The target is the Hypervirulence associated protein TUDOR domain-containing protein from Dikarya, possibly a single domain of it.

Target sequence: MPASDSKIEDKHGEPINVGDTVAMKSHGGRQYGEVVDLLTTKEQTDEVGAKNPPKVLYDTQTGHRVWHNPGALVHGTDPTK

Starting nanobody (VHH) binder, numbered sequentially rather than by an antibody scheme: EVQLVESGGGLVQAGDSLRLSCTASGRTSAINTAAWFRQAPGKEREFVSVIRLSDGSTDYADSVRGRFSISADSAKNTVYLQMNSLKPEDTAVYYCAVPFLNLLPRGLRESDLKHWGQGTQVTVSS

The predicted pose of the binder on its target:
């Protein structure tokens, strides 16, 4: 792992940027949507009630704003890929 | 913690211009998105404008688009709202607000905004 690198990467090592579409499996199927922020500091994670940066903040296809670990996400709308 | 202070409000006539300022102090390095909201008497607070400081992108409520312009001077920790062609319906208390987040303008929701100024009154007479 790059010790000097703070890149935020999905499950496949692909960099995640604001505006990307990301997806994750959920209990009811799949959850996907557009990244609205990358939470890399304690101030940011505290703001949304998360811990342990980094987190990816995104808006789901159902209109909910959620956050998850970068490594739990894939790019696109299909979390099985 | 951050403190936001709005200024520049006042009593003006329809057609006039005003420039509001919002100056931040304290933990200003956590500010990457800043917004203006307004609340007229008896009405719900409504979105006016937002700027993302990292790339300068902006958005506006339809009721003010083309008349209001948001900008920032990061050296002064200040965000501005230039209000042109003011109308009586622009009468309100104007608030600046920030989240400690770096949101795209289209991604801003009022519920994200946890840090608010005390507001500045703008009154536009006919």
């Amino acid at each position: 792992m790059p010790a000097s690198d703070s890149k935020i990467e999905d499950k496949h090592g692909e960099p995640i940027n604001v505006g990307d579409t990301v997806a994750m499996k959920s209990h009811g199927g799949r959850q996907y949507g557009e990244v609205v922020d990358l939470l890399t500091t304690k101030e940011q994670t505290d703001e949304v009630g998360a811990k342990n940066p980094p987190k990816v903040l995104y808006d789901t296809q159902t209109g909910h704003r959620v956050w998850h670990n970068p490594g739990a996400l894939v790019h696109g709308t299909d979390p099985t890929k | 913690e951050v403190q936001l202070v709005e200024s520049g409000g006042g009593l003006v006539q329809a057609g006039d211009s005003l420039r509001l300022s919002c100056t931040a102090s304290g933990r200003t390095s956590a500010i990457n998105t800043a917004a203006w909201f307004r609340q007229a008497p008896g009405k719900e607070r409504e979105f006016v404008s937002v700027i993302r400081l990292s790339d300068g992108s902006t958005d506006y409520a339809d009721s003010v688009r083309g008349r209001f312009s948001i900008s920032a001077d990061s050296a002064k920790n200040t965000v501005y709202l230039q209000m042109n062609s003011l109308k009586p319906e622009d009468t309100a208390v104007y608030y600046c607000a920030v989240p400690f987040l770096n949101l795209l303008p289209r991604g801003l929701r009022e519920s994200d905004l946890k840090h608010w100024g005390q507001g500045t009154q703008v009154t536009v007479s006919s």

All structures and binding effects described here are computational predictions, and none comes from experiment.

The first design makes the replacement R52K in CDR2, where the binder's Arg52 only grazes target Val18. Given R52K, the model expects greatly diminished binding. The variant cannot be placed reliably on the target. Lysine keeps the positive charge, and so marginal a contact does not explain the loss.

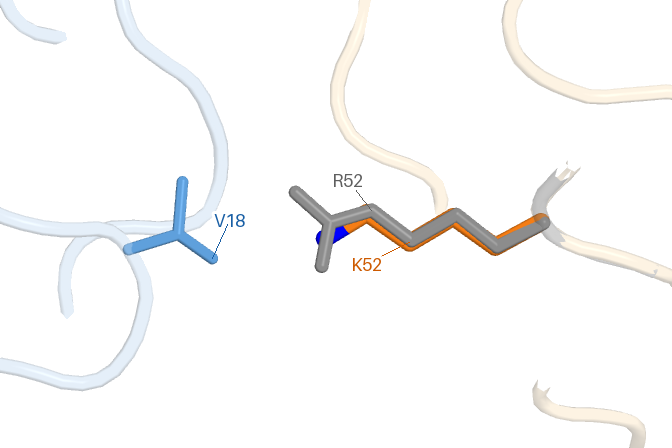
R52K, superposed on the earlier pose near target Val18, with the old side chain in gray, the new one in orange and target residues in blue. The close-ups each come from a single predicted structure, whose polar contacts are dashed; only those that persist from model to model count as bonds in the text.

In CDR3, K114R replaces a lysine that hydrogen-bonds to the backbone of target Glu47. Computationally, this binder compares unfavorably with the best design so far, which is still the starting sequence. Its binding geometry is uncertain. The bulkier guanidinium group may fit less well against that backbone than lysine's compact amino group.

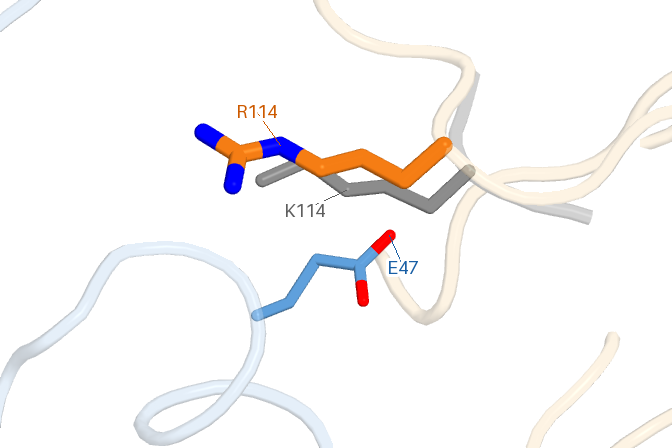
K114R beside target Glu47.

L103V shortens a CDR3 leucine that rests against target Val36. The predicted verdict is a large loss. No dependable complex emerges. Valine is also hydrophobic, so the likely shortfall is in reach or shape.

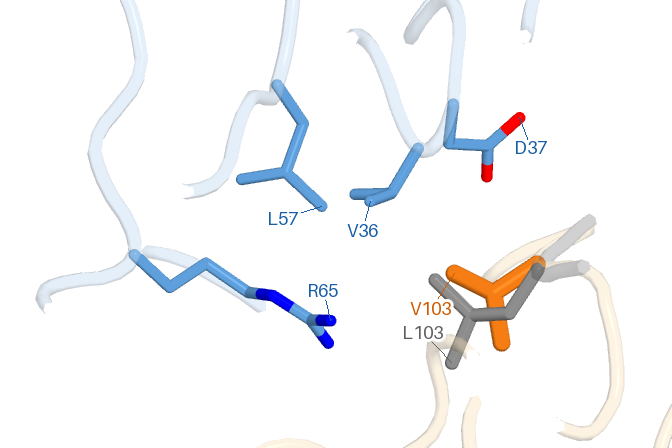
L103V with target Val36, Asp37, Leu57 and Arg65.

The binder's His115, in CDR3, hydrogen-bonds to Glu47 in a target helix, and the next design carries H115K. The modelled effect on binding is strongly detrimental. The variant's position on the target is unresolved. Although lysine complements glutamate in charge, its long, flexible chain may not reproduce the hydrogen bond made by the ring.

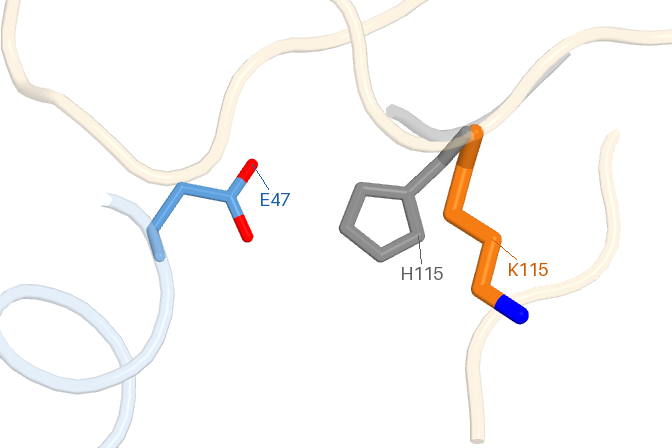
H115K, overlaid on the earlier pose at target Glu47.

R109T replaces a CDR3 arginine that forms a salt bridge with target Asp59, hydrogen-bonds to the backbone of Gly63 and lies against Arg65 despite their like charge. The variant's predicted affinity is much lower than that of the best design so far. It has no well-defined binding mode. Threonine probably lacks both the length and the charge to serve this site.

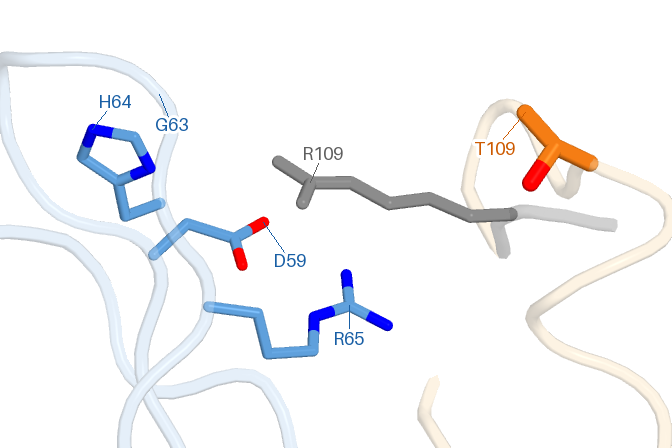
R109T in the earlier pose, with target Asp59, Gly63, His64 and Arg65.

L103N puts an amide in place of the binder leucine that contacts target Val36. Given this replacement, the model expects sharply diminished binding. Docking is again ambiguous. A shorter, polar side chain is presumably a poor partner for valine's nonpolar surface.

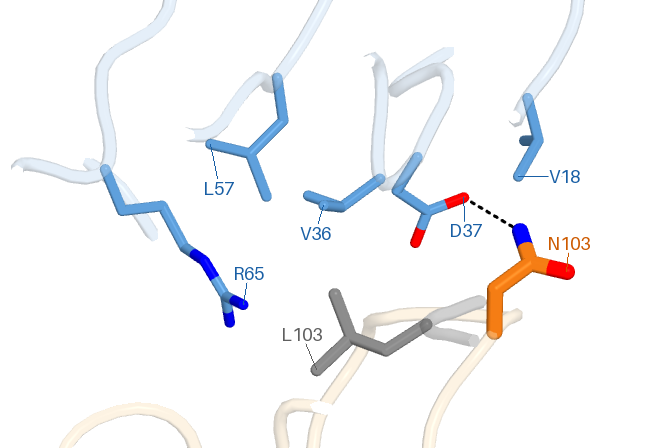
L103N among target Val18, Val36, Asp37, Leu57 and Arg65.

D112N neutralizes a CDR3 aspartate that forms a salt bridge with target Arg65. Computationally, this binder compares very unfavorably with the best design so far. Its orientation cannot be established. Because asparagine nearly preserves the shape of aspartate, the negative charge appears to be what matters.

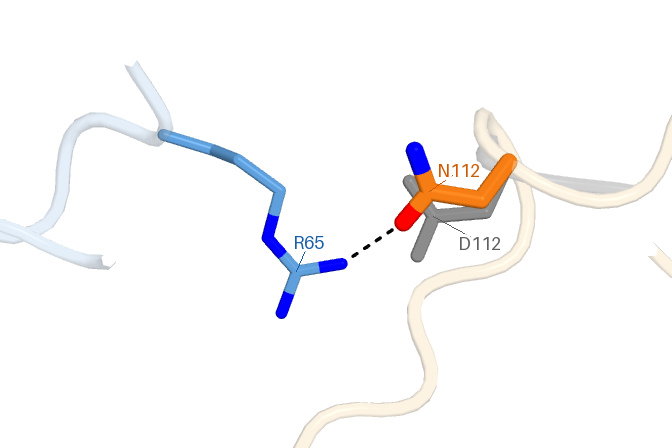
D112N next to target Arg65.

N102G removes the side chain of a CDR3 residue whose backbone hydrogen-bonds to target Asp37. The computed verdict is a heavy loss. No trustworthy interface is obtained. Glycine could in principle make the same bond, but its flexibility may loosen the loop that presents it.

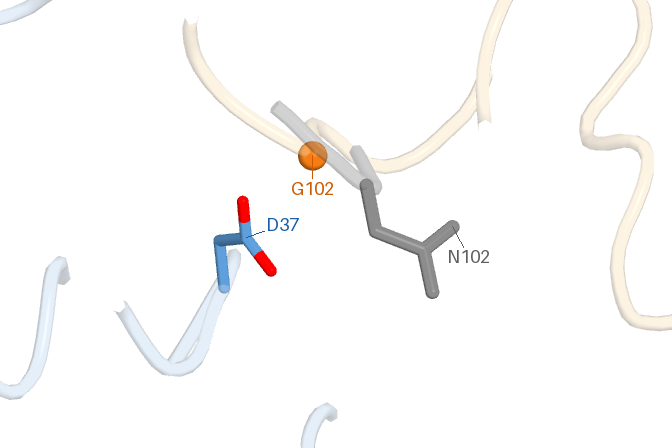
N102G, superposed on the earlier pose near target Asp37.

L104I exchanges the CDR3 leucine lying against target Val18 for its isomer. The predicted effect on binding is favorable, and this becomes the best design so far. Ile104 keeps the Val18 contact, also touches target Val36 and forms a backbone-to-backbone hydrogen bond with it. The binder's Arg106 gains packing against target Glu34. Isoleucine's β-branching favors an extended backbone, which may help the loop lie along this target strand.

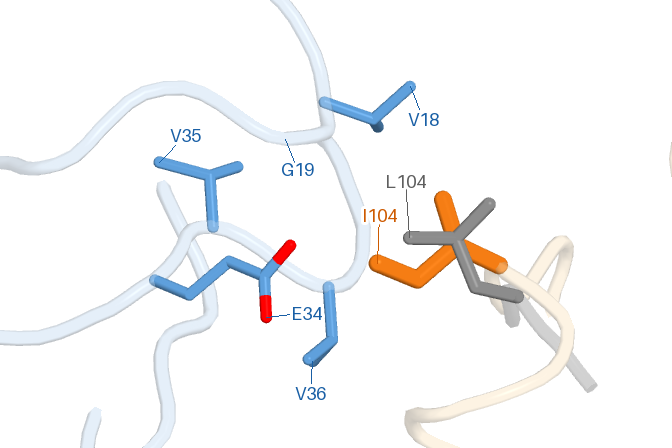
L104I with target Val18, Gly19, Glu34, Val35 and Val36.

On the L104I background, R109L replaces the binder arginine that engages target Asp59, Gly63 and Arg65. The variant's modelled affinity is far lower than that of the best design so far. Its placement is unreliable. With threonine and leucine both faring poorly, neither a small polar group nor hydrophobic bulk seems to substitute for arginine's charge and hydrogen bonding.

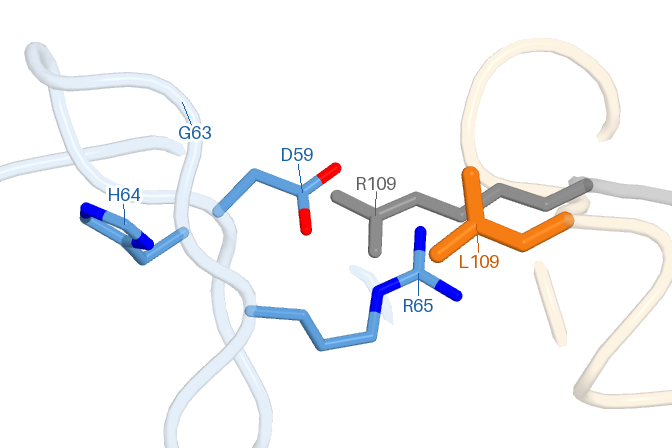
R109L facing target Asp59, Gly63, His64 and Arg65.

G107N adds a side chain to a CDR3 glycine whose backbone hydrogen-bonds to target Arg65. Given G107N, the model expects improved binding, and the replacement is carried forward with L104I. Asn107 retains the backbone bond and packs against target Val36. The binder's Ala30 gains contact with target Glu43, and its Lys114 with target Glu47. Meanwhile, binder Ile104 gives up its packing and hydrogen bond with Val36, and binder Leu101 loses contact with target Gln44. Asparagine tolerates many backbone conformations typical of glycine, so it may add contact surface without straining the loop, though the wider rearrangement leaves the cause uncertain.

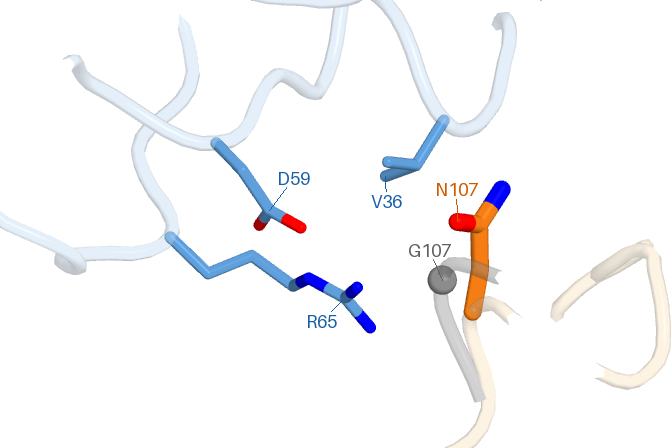
G107N with target Val36, Asp59 and Arg65.

R106F substitutes an aromatic ring for the CDR3 arginine that forms a salt bridge with target Glu34. Computationally, this binder falls far below the best design so far. The model settles on no clear arrangement of the two proteins. Phenylalanine is bulky but uncharged, and probably cannot compensate for the ion pair.

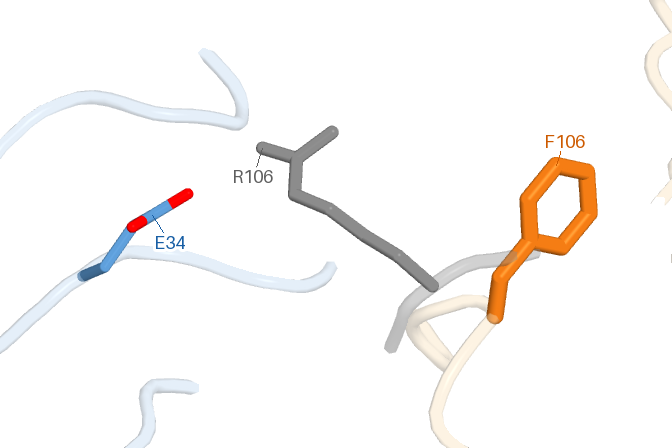
R106F, overlaid on the earlier pose at target Glu34.

R106I places an aliphatic side chain at the same binder position, opposite target Glu34. The predicted verdict is a large loss. This complex is also poorly defined. The similar result with two differently shaped hydrophobic residues suggests that Glu34 needs a charged, or at least polar, partner.

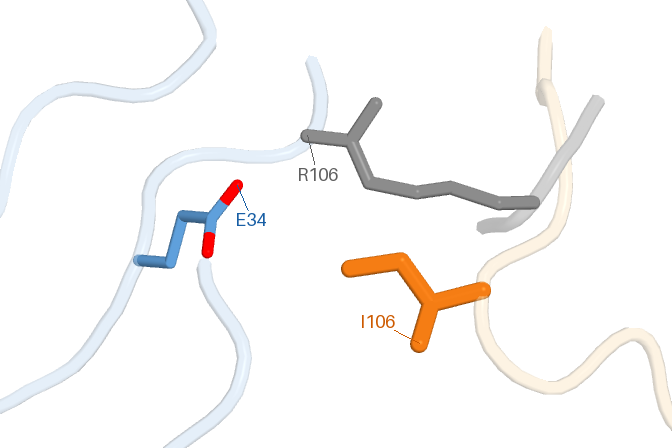
R106I in the earlier pose, beside target Glu34.

L103G removes the binder side chain that leans on target Val36. The computed effect on binding is severely detrimental. No credible docking is found. Valine, asparagine and glycine all offer less nonpolar surface than leucine, which suggests that this site needs a hydrophobic side chain of adequate size.

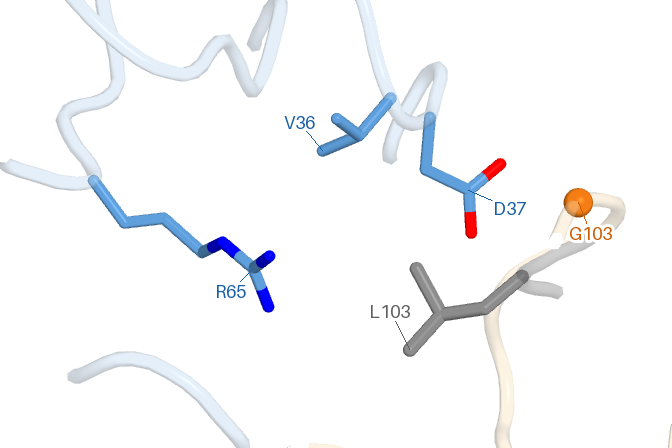
L103G near target Val36, Asp37 and Arg65.

P99S replaces a CDR3 proline that makes only slight contact with target Glu47. The variant's predicted affinity is much higher, and it becomes the best design so far, retaining L104I and G107N. Ser99 hydrogen-bonds to Glu47. The neighboring Phe100 gains packing and a backbone hydrogen bond with target Gln44, and binder Leu101 packs against target Val48. Serine supplies hydrogen-bond donors that proline lacks, and removing the ring may let the loop settle against the helix.

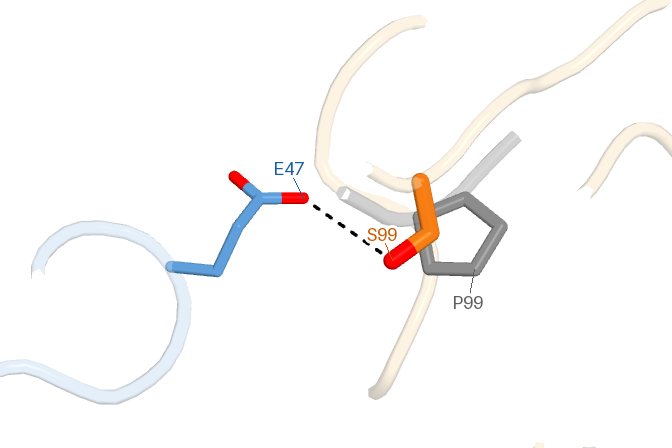
P99S at target Glu47.

In CDR1, R27K replaces an arginine that forms a salt bridge with target Glu43. Given R27K, the model expects essentially unaltered binding, and the best design so far keeps its arginine. Lys27 makes the same salt bridge, so either positive side chain appears to suffice.

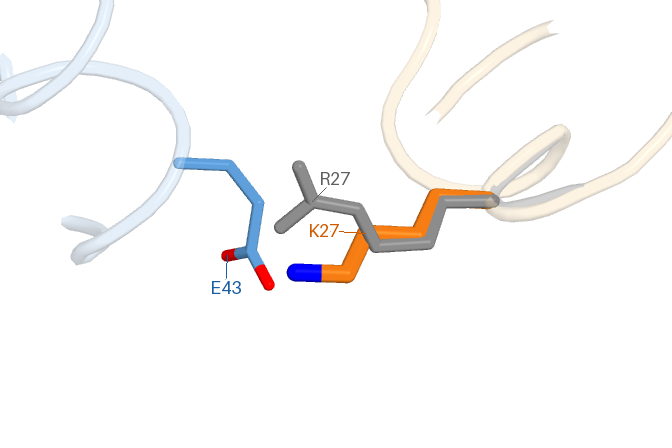
R27K beside target Glu43.

L101Y enlarges a CDR3 leucine that sits against target Glu47 and Val48. Computationally, this binder compares very unfavorably with the best design so far. Tyr101 touches target Leu39, Val48 and Leu57 but no longer Glu47, and the binder's Asp112 gains packing with target Arg65. The hydrogen bonds to Glu47 from binder Ser99 and the Phe100 backbone both disappear. The larger ring probably displaces the loop, at a cost that its new hydrophobic contacts do not repay.

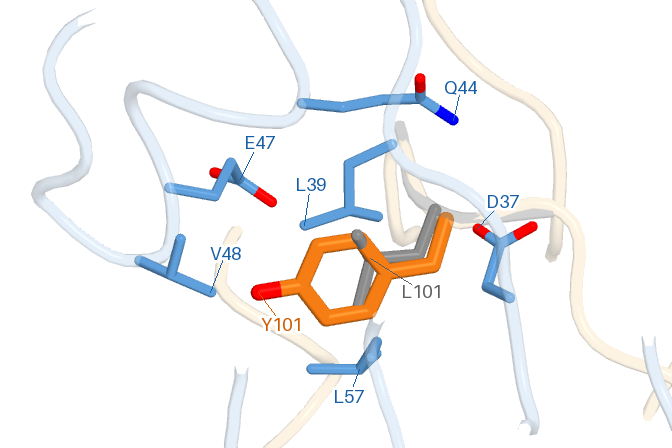
L101Y among target Asp37, Leu39, Gln44, Glu47, Val48 and Leu57.

F100I replaces a CDR3 phenylalanine that lies across target Glu43, Gln44 and Glu47, with backbone hydrogen bonds to the latter two. The modelled verdict is a large loss. Ile100 touches the same residues and keeps the bond to Gln44, but loses the one to Glu47. The binder's Ser99 also loses its bond to Glu47, and its Ala30 no longer contacts Glu43. The flat ring may hold the loop against the helix in a way that a β-branched side chain cannot.

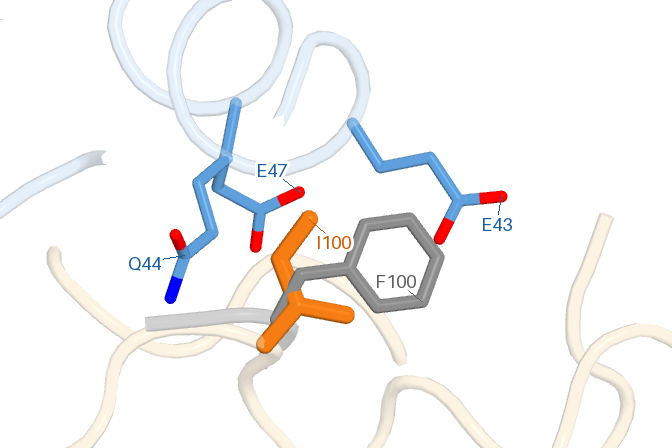
F100I with target Glu43, Gln44 and Glu47.

The best design overall combines P99S, L104I and G107N. It is predicted to bind far better than the starting nanobody, with a confidently modelled interface.

Final sequence: EVQLVESGGGLVQAGDSLRLSCTASGRTSAINTAAWFRQAPGKEREFVSVIRLSDGSTDYADSVRGRFSISADSAKNTVYLQMNSLKPEDTAVYYCAVSFLNLIPRNLRESDLKHWGQGTQVTVSS

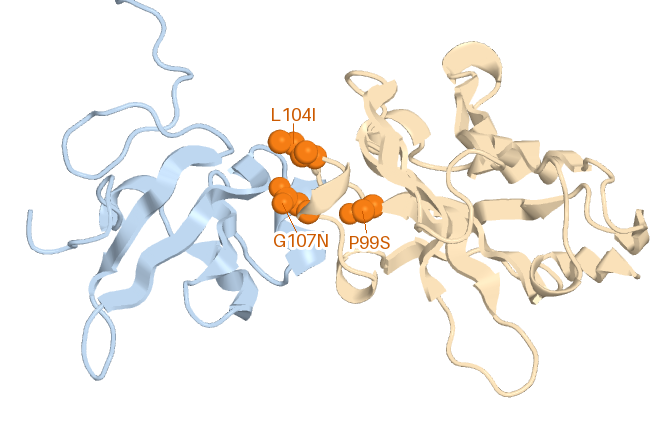
The final complex, with the target in pale blue, the binder in pale orange and the side chains that differ from the start as orange spheres.

The predictions favor a binder whose CDR3 spans the target's helix at Glu43 to Val48 and the adjacent strands. Against the helix, they favor Ser99, an aromatic Phe100, a moderately sized Leu101, and His115, with Lys114 preferred to arginine. Hydrogen bonding to target Glu47 appears especially valuable. Around target Val18, Val36 and Asp37, the binder's preferred residues are the hydrophobic Leu103 and Ile104, together with Asn102 and Asn107, whose backbones bond to the target.

The predictions also favor complementary charges: binder Arg106 for target Glu34, Arg109 for target Asp59, Asp112 for target Arg65, and arginine or lysine at position 27 for target Glu43. Changes to avoid in the binder include neutralizing the CDR3 salt bridges, shrinking Leu103, introducing glycine at 102, and placing tyrosine at 101 or isoleucine at 100. Lysine is disfavored at 115 and, for reasons the contacts do not reveal, in place of Arg52.